User: How can an antibody grip a largely helical surface where acidic side chains lie among greasy ones, when burying a charge without a partner is costly? The target is a homeodomain phBC6A51-type domain-containing protein from Dysgonomonas, possibly just one domain of it.

Target sequence: MKYTNKTATRIIEMIEQDLFGVSEICKIVNINPKTFYHWKKTRPEFNEAVDNAITLREETLVASARIGLKQLLEGYVQKIIEH

Starting antibody Fv: VH: QVQLEQSGAEVKKPGSSVKVSCKASGPDPNRFFTSWVRQAPGQGLEWMGRILLGVAYLNYAQKFQGRVTFTADKSTATSYMELRSLKSEDTAVYYCARRPPKGSAGPLDVWGLGTTVTVSS VL: DIVMTQSPLSLPVIPGEPASISCRSSQSVVNSNGITFLDWYLQKPGQSPQLLIYLASNRASGVPDRFSGSGSGTDFTLTISRVEAEDVGVYYCLQRLFPYLLTFGGGTKLEIK

Modelled complex:
């Protein structure tokens, strides 16, 4: 229920790992999801840290998808050339 | 283009403290975590921890827990690393590093030039 | 902590020949989405580290295509297809599976025979 730097740090770490959704994270750290969104609304530093963690997660996923697509296309072109 | 400017070289006596600065410039200089990495002469890179600029969200590597303090000044986009109770084995180059805002897949691809800290009697 | 072990410690090479550097992690550095959090850095003499490869196999901007990364799970290789004199320096692998707990390998010094 109380905001602590320890709880907030653990929330940020779990978002960065991309293992859990917000409701699962809230269960793990024993807070109500309404409390999580209240903290985002009332604490600019927490909001920024959460947004930073989400951005990192999203950019990593996009980069990995782009890389996977490039490797598939290069492999396909090489197979066509060989045949 | 993000750039990291570090404070100048320091010579310190054992038992004292050192505070190294790292100023970020470019787009969104406060958005991402700054990592601190050190390198003793002739040795490898050693991650010390990270801080999100201007907030209390930070992680220290276990080896430095209790001796290092990261702080930040959001208004100047500057992070600080303070290492206390200096010993001769703390002689090293201290780097700050981070990912640039957006367009990066999260690696530490922007590094400061390093700050040489020499601890000698 | 995830321990990163590099081999060899020192790698003397003849310019124009290939080189391979190994990095092994004490546990998998692949997350639940199949993303491999393994980066490679080169530190040239007197310089800051510079990123070569990120997410195991992706060259950073401006890195020549003679550099390639491969491997998965716990075993990773940096390959230089034709070593040039400018490639001398120390190569480090880095895991960042947990962005709050990064670990470097011990380094591999590439030098000209």
């Amino acid at each position: 229920m109380k905001y602590t730097n320890k709880t907030a740090t653990r929330i940020i770490e779990m978002i960065e790992q991309d293992l859990f959704g917000v409701s699962e994270i809230c269960k793990i750290v024993n807070i109500n999801p309404k409390t999580f969104y209240h903290w985002k609304k009332t604490r600019p530093e927490f909001n920024e840290a959460v947004d930073n963690a989400i951005t990192l997660r999203e950019e990593t996923l996009v980069a990995s998808a782009r890389i996977g697509l490039k490797q598939l296309l290069e492999g396909y072109v090489q197979k066509i050339i060989e045949h | 283009q993000v750039q990291l400017e570090q404070s100048g070289a320091e010579v310190k006596k054992p038992g004292s403290s050192v505070k190294v600065s790292c100023k970020a410039s470019g787009p969104d200089p406060n958005r991402f975590f700054t990592s601190w990495v050190r390198q003793a002469p002739g040795q490898g890179l050693e991650w010390m921890g990270r801080i999100l600029l201007g907030v209390a969200y930070l992680n220290y590597a276990q080896k430095f827990q209790g001796r290092v303090t990261f702080t930040a000044d959001k208004s100047t986009a500057t992070s600080y690393m303070e290492l206390r109770s200096l010993k001769s084995e703390d002689t090293a180059v201290y780097y700050c590093a981070r990912r640039p805002p957006k367009g990066s897949a999260g690696p530490l691809d922007v590094w400061g030039l390093g700050t040489t800290v020499t601890v000698s009697s | 902590d995830i321990v990163m072990t590099q081999s060899p410690l020192s790698l003397p090479v003849i310019p124009g020949e290939p080189a391979s550097i190994s990095c092994r992690s004490s546990q998998s550095v692949v997350n639940s989405n199949g993303i491999t959090f393994l980066d490679w850095y080169l530190q040239k003499p007197g310089q800051s580290p510079q990123l070569l490869i990120y997410l195991a196999s992706n060259r950073a901007s401006g890195v020549p295509d003679r550099f390639s990364g491969s491997g998965s799970g716990t075993d990773f290789t940096l390959t230089i297809s034709r070593v040039e004199a400018e490639d001398v320096g120390v190569y480090y692998c880095l895991q960042r599976l947990f962005p709050y707990l990064l670990t470097f390998g011990g380094g591999t010094k590439l030098e000209i025979k």

Reply: It has to match polar and nonpolar patches at once. All structures and binding outcomes here are computed, not measured. H: and L: mark the antibody's heavy and light chains, and target residues have no prefix. Numbering runs sequentially along each chain, without an antibody scheme.

User: What is the expected effect of H: arginine 50 to serine, relative to the start?

Reply: Binding is likely much impaired. H:Arg50, in CDR-H2, forms a salt bridge with Glu16, and the mutant has no reliable pose. Serine is short and neutral, so it presumably leaves that carboxylate without its partner.

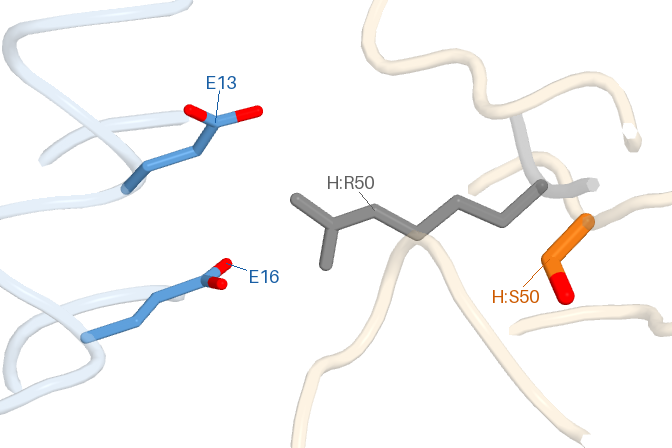
H: arginine 50 to serine near Glu13 and Glu16, with the old side chain gray, the new one orange and the target's residues blue. Each close-up shows one of several predicted models, with close polar atoms joined by dashes; the discussion ignores those that don't recur across predictions.

User: Would skipping H: phenylalanine 32 to arginine with H: arginine 99 to lysine mean missing a better predicted binder?

Reply: No, predicted binding declines. H:Phe32 in CDR-H1 rests on Asn52, while H:Arg99 in CDR-H3 lies against Leu56 and pairs with Glu59. The candidate has no dependable placement, and either mutation could be responsible.

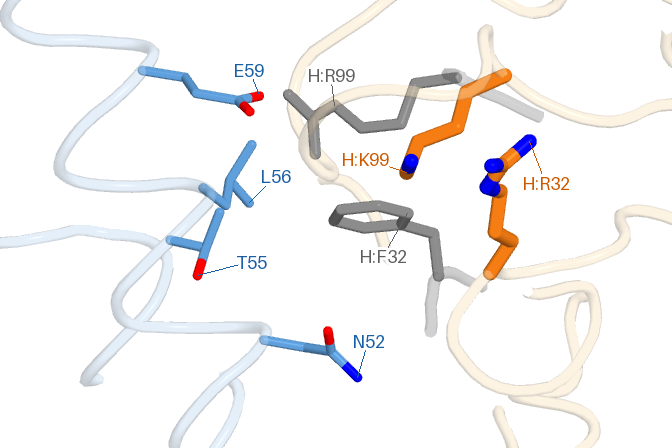
H: phenylalanine 32 to arginine and H: arginine 99 to lysine, with Asn52, Leu56 and Glu59.

User: Does modelled binding rise after H: glycine 103 to leucine plus L: leucine 55 to valine?

Reply: No, it is predicted to fall. H:Gly103 in CDR-H3 only grazes Glu59, and L:Leu55 in CDR-L2 sits against Thr60. Added bulk may crowd the first spot, or valine may fall short at the second, but no clear pose emerges to settle it.

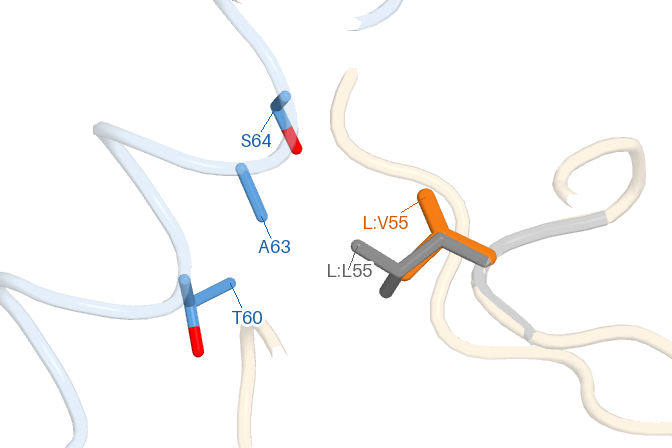
L: leucine 55 to valine, laid onto the earlier design's pose, near Thr60, Ala63 and Ser64.

User: True or false: L: tyrosine 54 to arginine is expected to weaken binding.

Reply: False; predicted binding barely shifts. Neither side chain at this framework position touches the target consistently. Elsewhere, L:Asn33 gains a hydrogen bond to the Asp18 backbone, L:Pro99 leaves Leu56, and L:Arg59 nears the similarly charged Lys70. The start remains the best design so far.

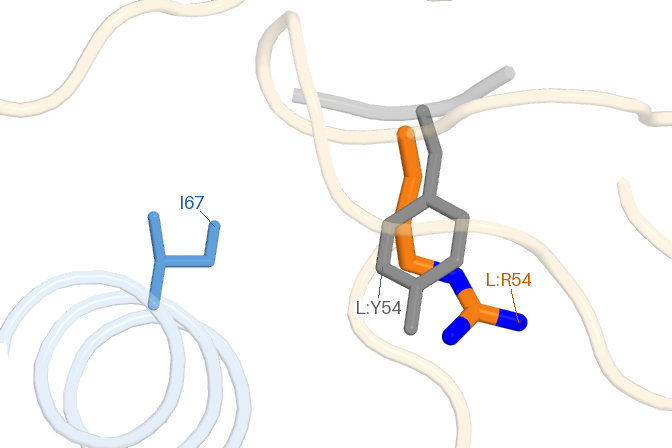
L: tyrosine 54 to arginine, with Ile67.

User: Is H: tyrosine 57 to phenylalanine with L: phenylalanine 37 to tyrosine beneficial, detrimental or neutral?

Reply: Strongly beneficial, by prediction, and both mutations are carried forward. In CDR-H2, H:Phe57 gives up the hydrogen bond to Tyr3, keeps its packing on Ala8, Glu45, Phe46 and Ala49, and adds Thr9. This largely nonpolar patch may suit a ring with no hydroxyl to bury. L:Tyr37 in CDR-L1 still rests on Thr60. L:Asn31 gains contacts with Leu19 and the Gln17 backbone, while CDR-L3 loses some with Gln17 and Leu56. Neither mutation can be credited alone.

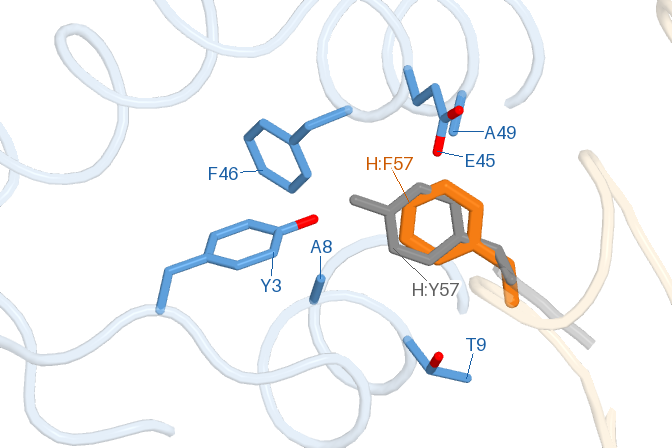
H: tyrosine 57 to phenylalanine among Tyr3, Ala8, Thr9, Glu45, Phe46 and Ala49.

User: Against the best design so far, would H: arginine 50 to lysine with L: asparagine 58 to serine raise or lower predicted binding?

Reply: Lower it sharply, most likely. The mutations alter the Glu16 salt bridge and a CDR-L2 contact with Ile67, and no trustworthy pose results. Lysine keeps the charge but lacks arginine's forked hydrogen-bonding group, which may matter, though the serine could also contribute.

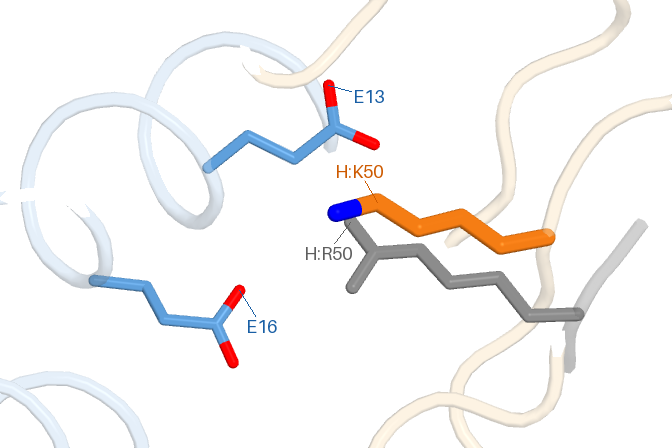
H: arginine 50 to lysine near Glu13 and Glu16.

User: What is expected from H: proline 101 to lysine plus L: serine 32 to phenylalanine?

Reply: Likely much weaker binding, by prediction. H:Pro101 in CDR-H3 only brushes Glu59, as L:Ser32 in CDR-L1 does Leu19. The new side chains seem chemically suited to those neighbors, yet the complex is left uncertain. The old contacts do not explain the loss.

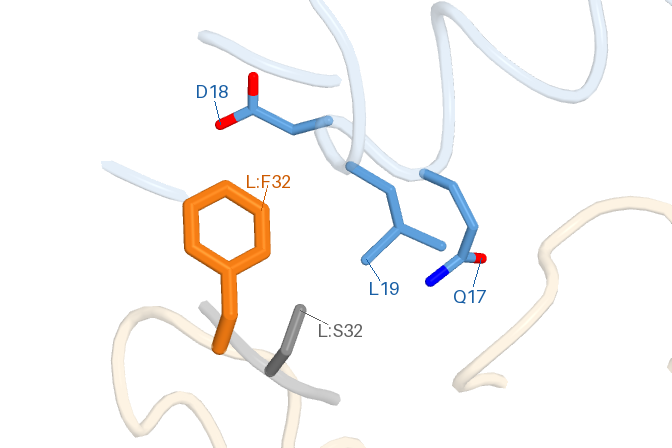
L: serine 32 to phenylalanine beside Gln17, Asp18 and Leu19.

User: If I pass over H: phenylalanine 57 to leucine with L: proline 99 to leucine, do I miss a better predicted binder?

Reply: No, modelled binding declines. H:Leu57 touches only Asn5 and Ala8, losing Thr9, Glu45, Phe46 and Ala49. In CDR-L3, L:Leu99 keeps Glu16 and Gln17 but loses Glu13, and CDR-L1 sheds contacts with Asp18 and Leu19. Leucine may be too small to replace the ring, although the proline's removal is not separated out.

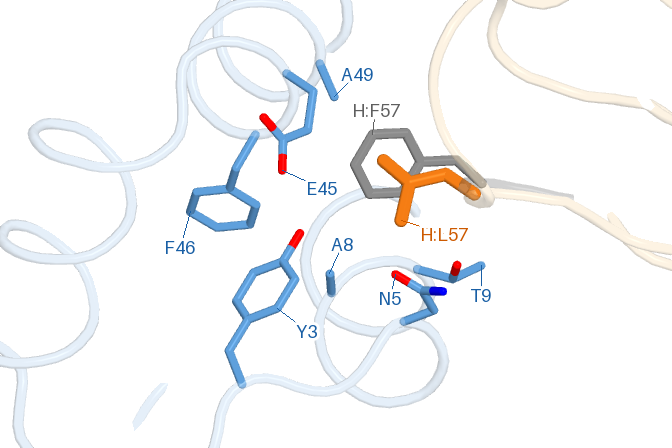
H: phenylalanine 57 to leucine, with Asn5, Ala8, Thr9, Glu45, Phe46 and Ala49.

User: Determine whether computed binding rises after H: leucine 52 to tyrosine.

Reply: Yes, it is predicted to rise, making this the best design so far. In CDR-H2, H:Tyr52 retains leucine's packing on Ala49 and adds a hydrogen bond to Glu48. A ring tipped with a hydroxyl plausibly suits a nonpolar spot bordered by an acid. H:Arg31 also gains a hydrogen bond to Asn52, and H:Phe57 reaches Asn5.

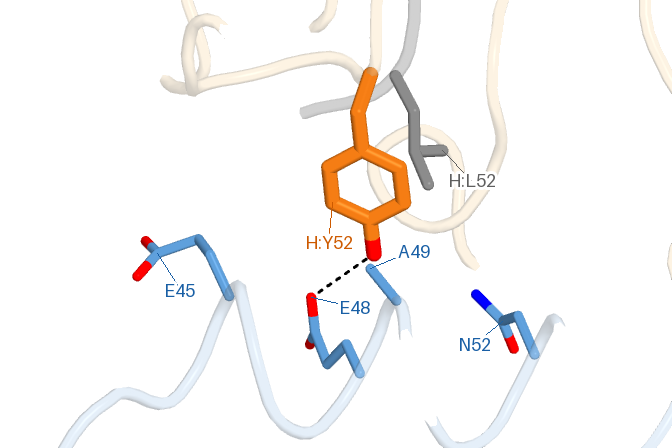
H: leucine 52 to tyrosine near Glu48, Ala49 and Asn52.

User: True or false: H: arginine 50 to lysine with L: tyrosine 37 to arginine is predicted to give a weaker binder.

Reply: True, far weaker in the prediction. The residues that paired with Glu16 and covered Thr60 are both replaced, and no convincing pose remains. Lysine again accompanies a large loss, but again with a second mutation.

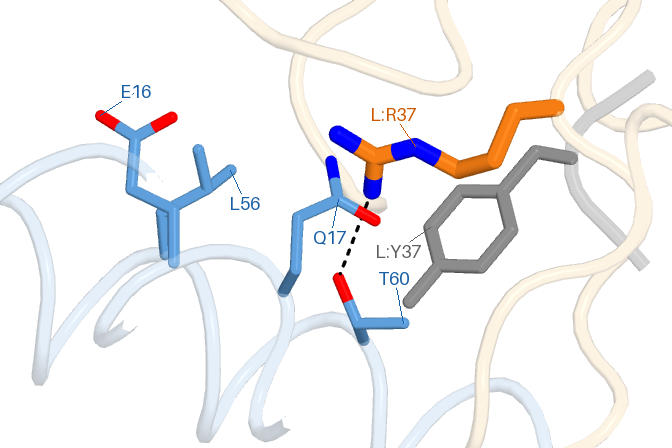
L: tyrosine 37 to arginine, with Glu16, Gln17, Leu56 and Thr60.

User: Choose a label for H: asparagine 59 to arginine: beneficial, detrimental or neutral.

Reply: Neutral, as computed, so H:Asn59 stays. Its hydrogen bond from CDR-H2 to Glu13 becomes a salt bridge, and the L:Leu97 backbone gains a bond to Gln17. The cost of desolvating and ordering arginine may cancel the added attraction.

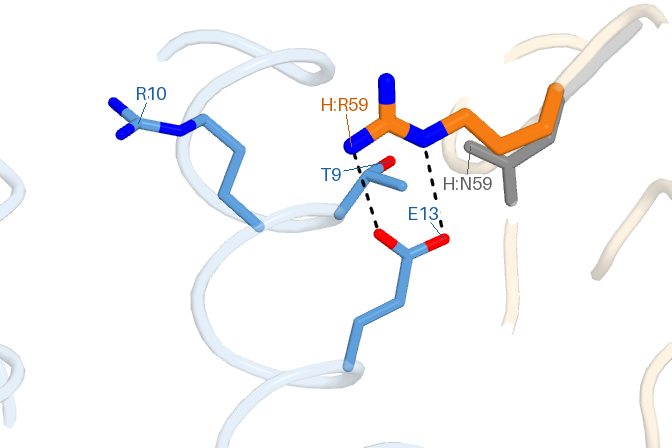
H: asparagine 59 to arginine near Thr9, Arg10 and Glu13.

User: Would H: alanine 56 to glycine with H: arginine 99 to tyrosine raise or lower modelled binding?

Reply: Most likely lower it a great deal. H:Ala56 in CDR-H2 just skims Asn5 and Thr9, whereas H:Arg99 engages Leu56 and Glu59. Tyrosine cannot form the salt bridge and glycine may loosen its loop, but without a credible pose both explanations are tentative.

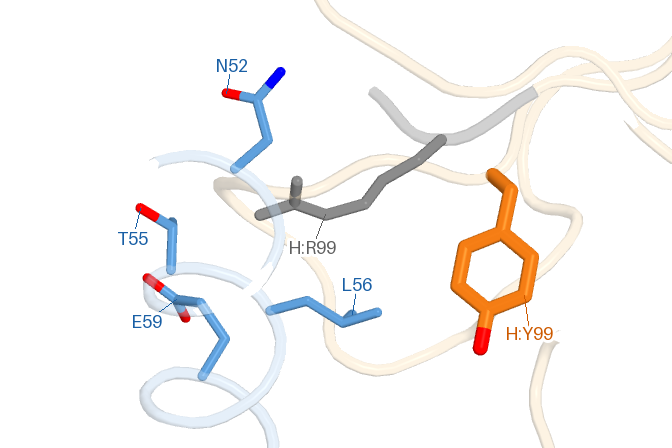
H: arginine 99 to tyrosine near Leu56 and Glu59.

User: Give the expected outcome of H: arginine 99 to lysine plus L: leucine 55 to asparagine.

Reply: Binding is likely far poorer, with no settled pose. Lysine may not reproduce arginine's fit across Leu56 and Glu59, and asparagine puts a polar group where leucine met Thr60. Their effects cannot be separated.

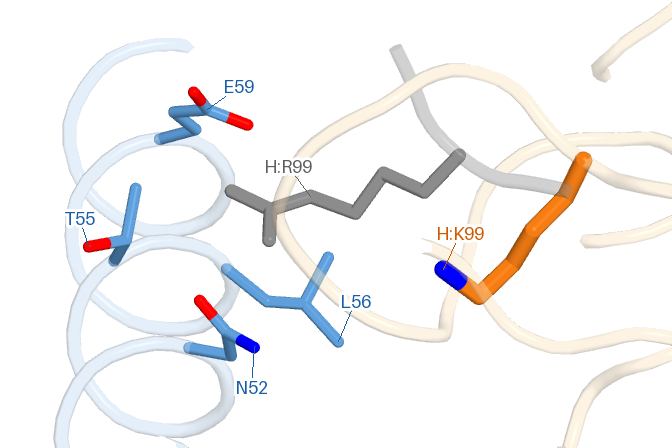
H: arginine 99 to lysine near Leu56 and Glu59.

User: Would dropping H: arginine 50 to leucine with L: asparagine 31 to tyrosine cost me a better predicted binder?

Reply: No, expected binding falls steeply, and the placement is unreliable. Leucine offers Glu16 no countercharge. In CDR-L1, tyrosine may be too bulky to copy L:Asn31, which bonds to the Gln17 backbone and touches Leu19. Either could account for the fall.

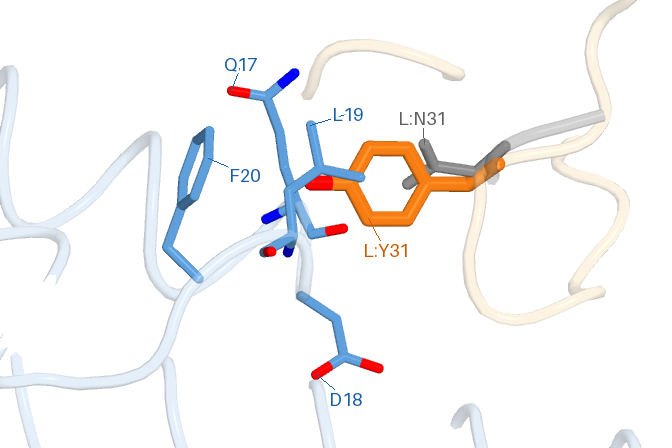
L: asparagine 31 to tyrosine, laid onto the earlier design's pose, beside Gln17, Asp18 and Leu19.

User: Is binding expected to rise with H: arginine 31 to lysine and H: alanine 105 to proline?

Reply: Yes, it rises in the model, and both join the best design so far. In CDR-H1, H:Lys31 keeps the backbone hydrogen bond to Asn52 and trades the side-chain bond for packing. In CDR-H3, H:Pro105 rests on Thr60, where alanine touched Glu59. Proline may steady the loop, but the gain belongs to the pair.

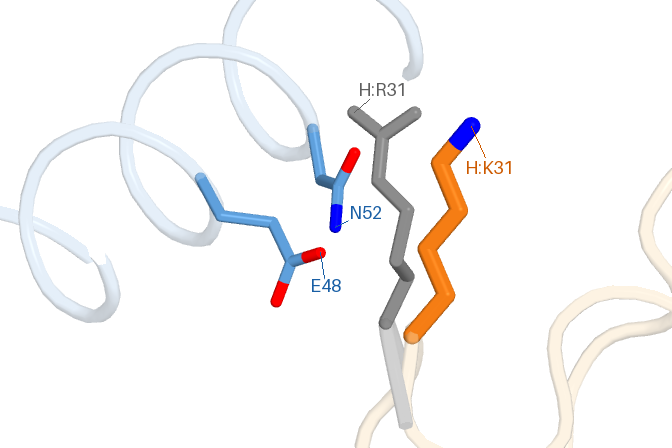
H: arginine 31 to lysine near Glu48 and Asn52.

User: True or false: L: phenylalanine 98 to arginine weakens computed binding.

Reply: True, and the predicted loss is large. L:Phe98 in CDR-L3 scarcely meets Gln17, yet the mutant has no dependable pose. So slight a contact does not explain this; the ring may help shape the loop.

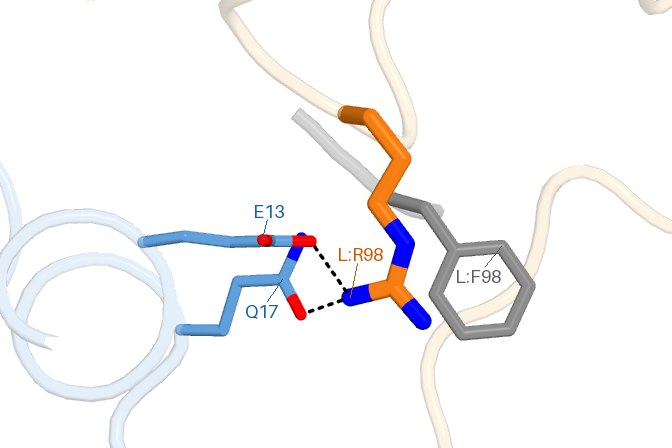
L: phenylalanine 98 to arginine near Glu13 and Gln17.

User: Which label fits H: phenylalanine 32 to arginine with L: phenylalanine 98 to arginine: beneficial, detrimental or neutral?

Reply: Strongly detrimental, by prediction. H:Arg32 loses the ring's contact with Asn52, H:Lys31 also lets go of Asn52, and H:Phe33 leaves Ile12, despite a few gains elsewhere. L:Arg98 only grazes Gln17. CDR-H1 appears to disengage, but L:Arg98 alone already brings a large loss.

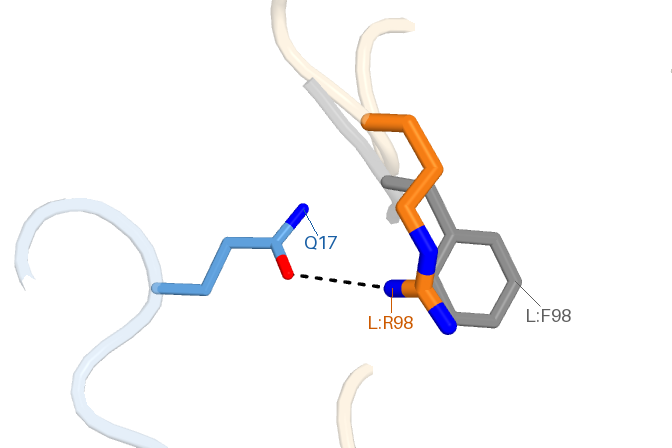
L: phenylalanine 98 to arginine beside Gln17.

User: Would L: arginine 96 to asparagine raise or lower predicted binding?

Reply: Lower it greatly, most likely. Neither residue at this CDR-L3 position has a lasting target contact. However, L:Pro99 loses Glu13 and Gln17 and L:Asn31 loses Leu19, while L:Phe98 and L:Tyr100 engage Gln17. This suggests an indirect effect through loop shape.

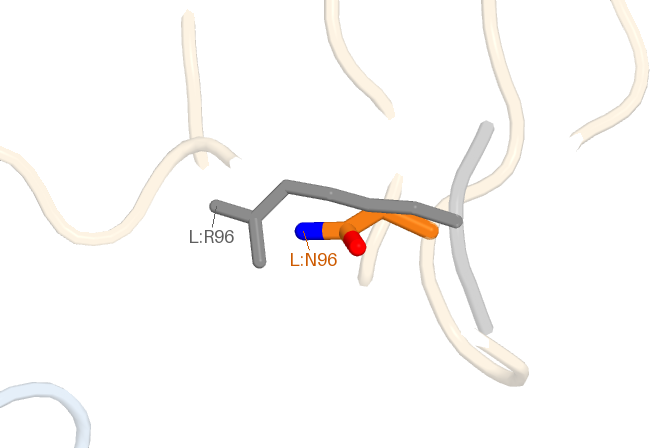
L: arginine 96 to asparagine, with no target residue close enough to be drawn.

User: Which design is best overall, and what does this target want?

Reply: The best carries H:Lys31, H:Tyr52, H:Phe57, H:Pro105 and L:Tyr37. It is predicted to bind far better than the start, with moderate confidence in its interface.

Final sequence: VH: QVQLEQSGAEVKKPGSSVKVSCKASGPDPNKFFTSWVRQAPGQGLEWMGRIYLGVAFLNYAQKFQGRVTFTADKSTATSYMELRSLKSEDTAVYYCARRPPKGSPGPLDVWGLGTTVTVSS VL: DIVMTQSPLSLPVIPGEPASISCRSSQSVVNSNGITYLDWYLQKPGQSPQLLIYLASNRASGVPDRFSGSGSGTDFTLTISRVEAEDVGVYYCLQRLFPYLLTFGGGTKLEIK

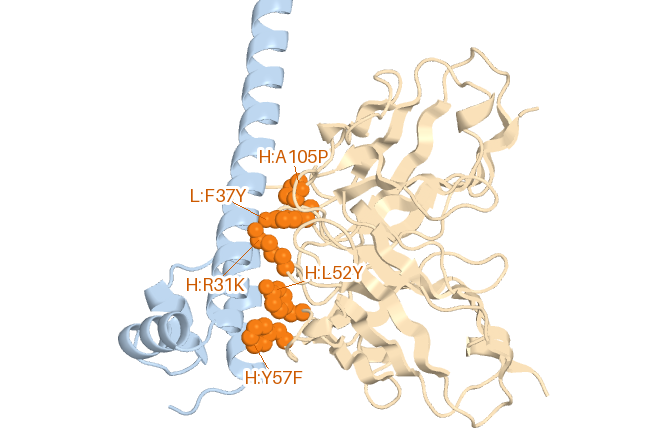
The whole final complex, with the target pale blue, the binder pale orange and side chains that differ from the start as orange spheres.

The predictions favor arginines at H:50 and H:99 to pair with Glu16 and Glu59, though only H:Arg50 is tested alone. They favor a phenylalanine at H:57 over Ala8, Ile12, Phe46 and Ala49, and a tyrosine at H:52 to cover Ala49 while bonding to Glu48. H:Lys31 and H:Phe32 hold Asn52. Uncharged side chains at H:Pro105, L:Ile35, L:Tyr37 and L:Leu55 surround Thr60, while the small amides of L:Asn31 and L:Asn33 bond to the Gln17 backbone and Asp18.

They disfavor replacing either salt-bridging arginine, even with lysine, and disturbing L:Arg96 or L:Phe98, despite their minimal contact. Extra positive charge is no shortcut on this acidic surface: Glu13 appears as well served by asparagine as by arginine.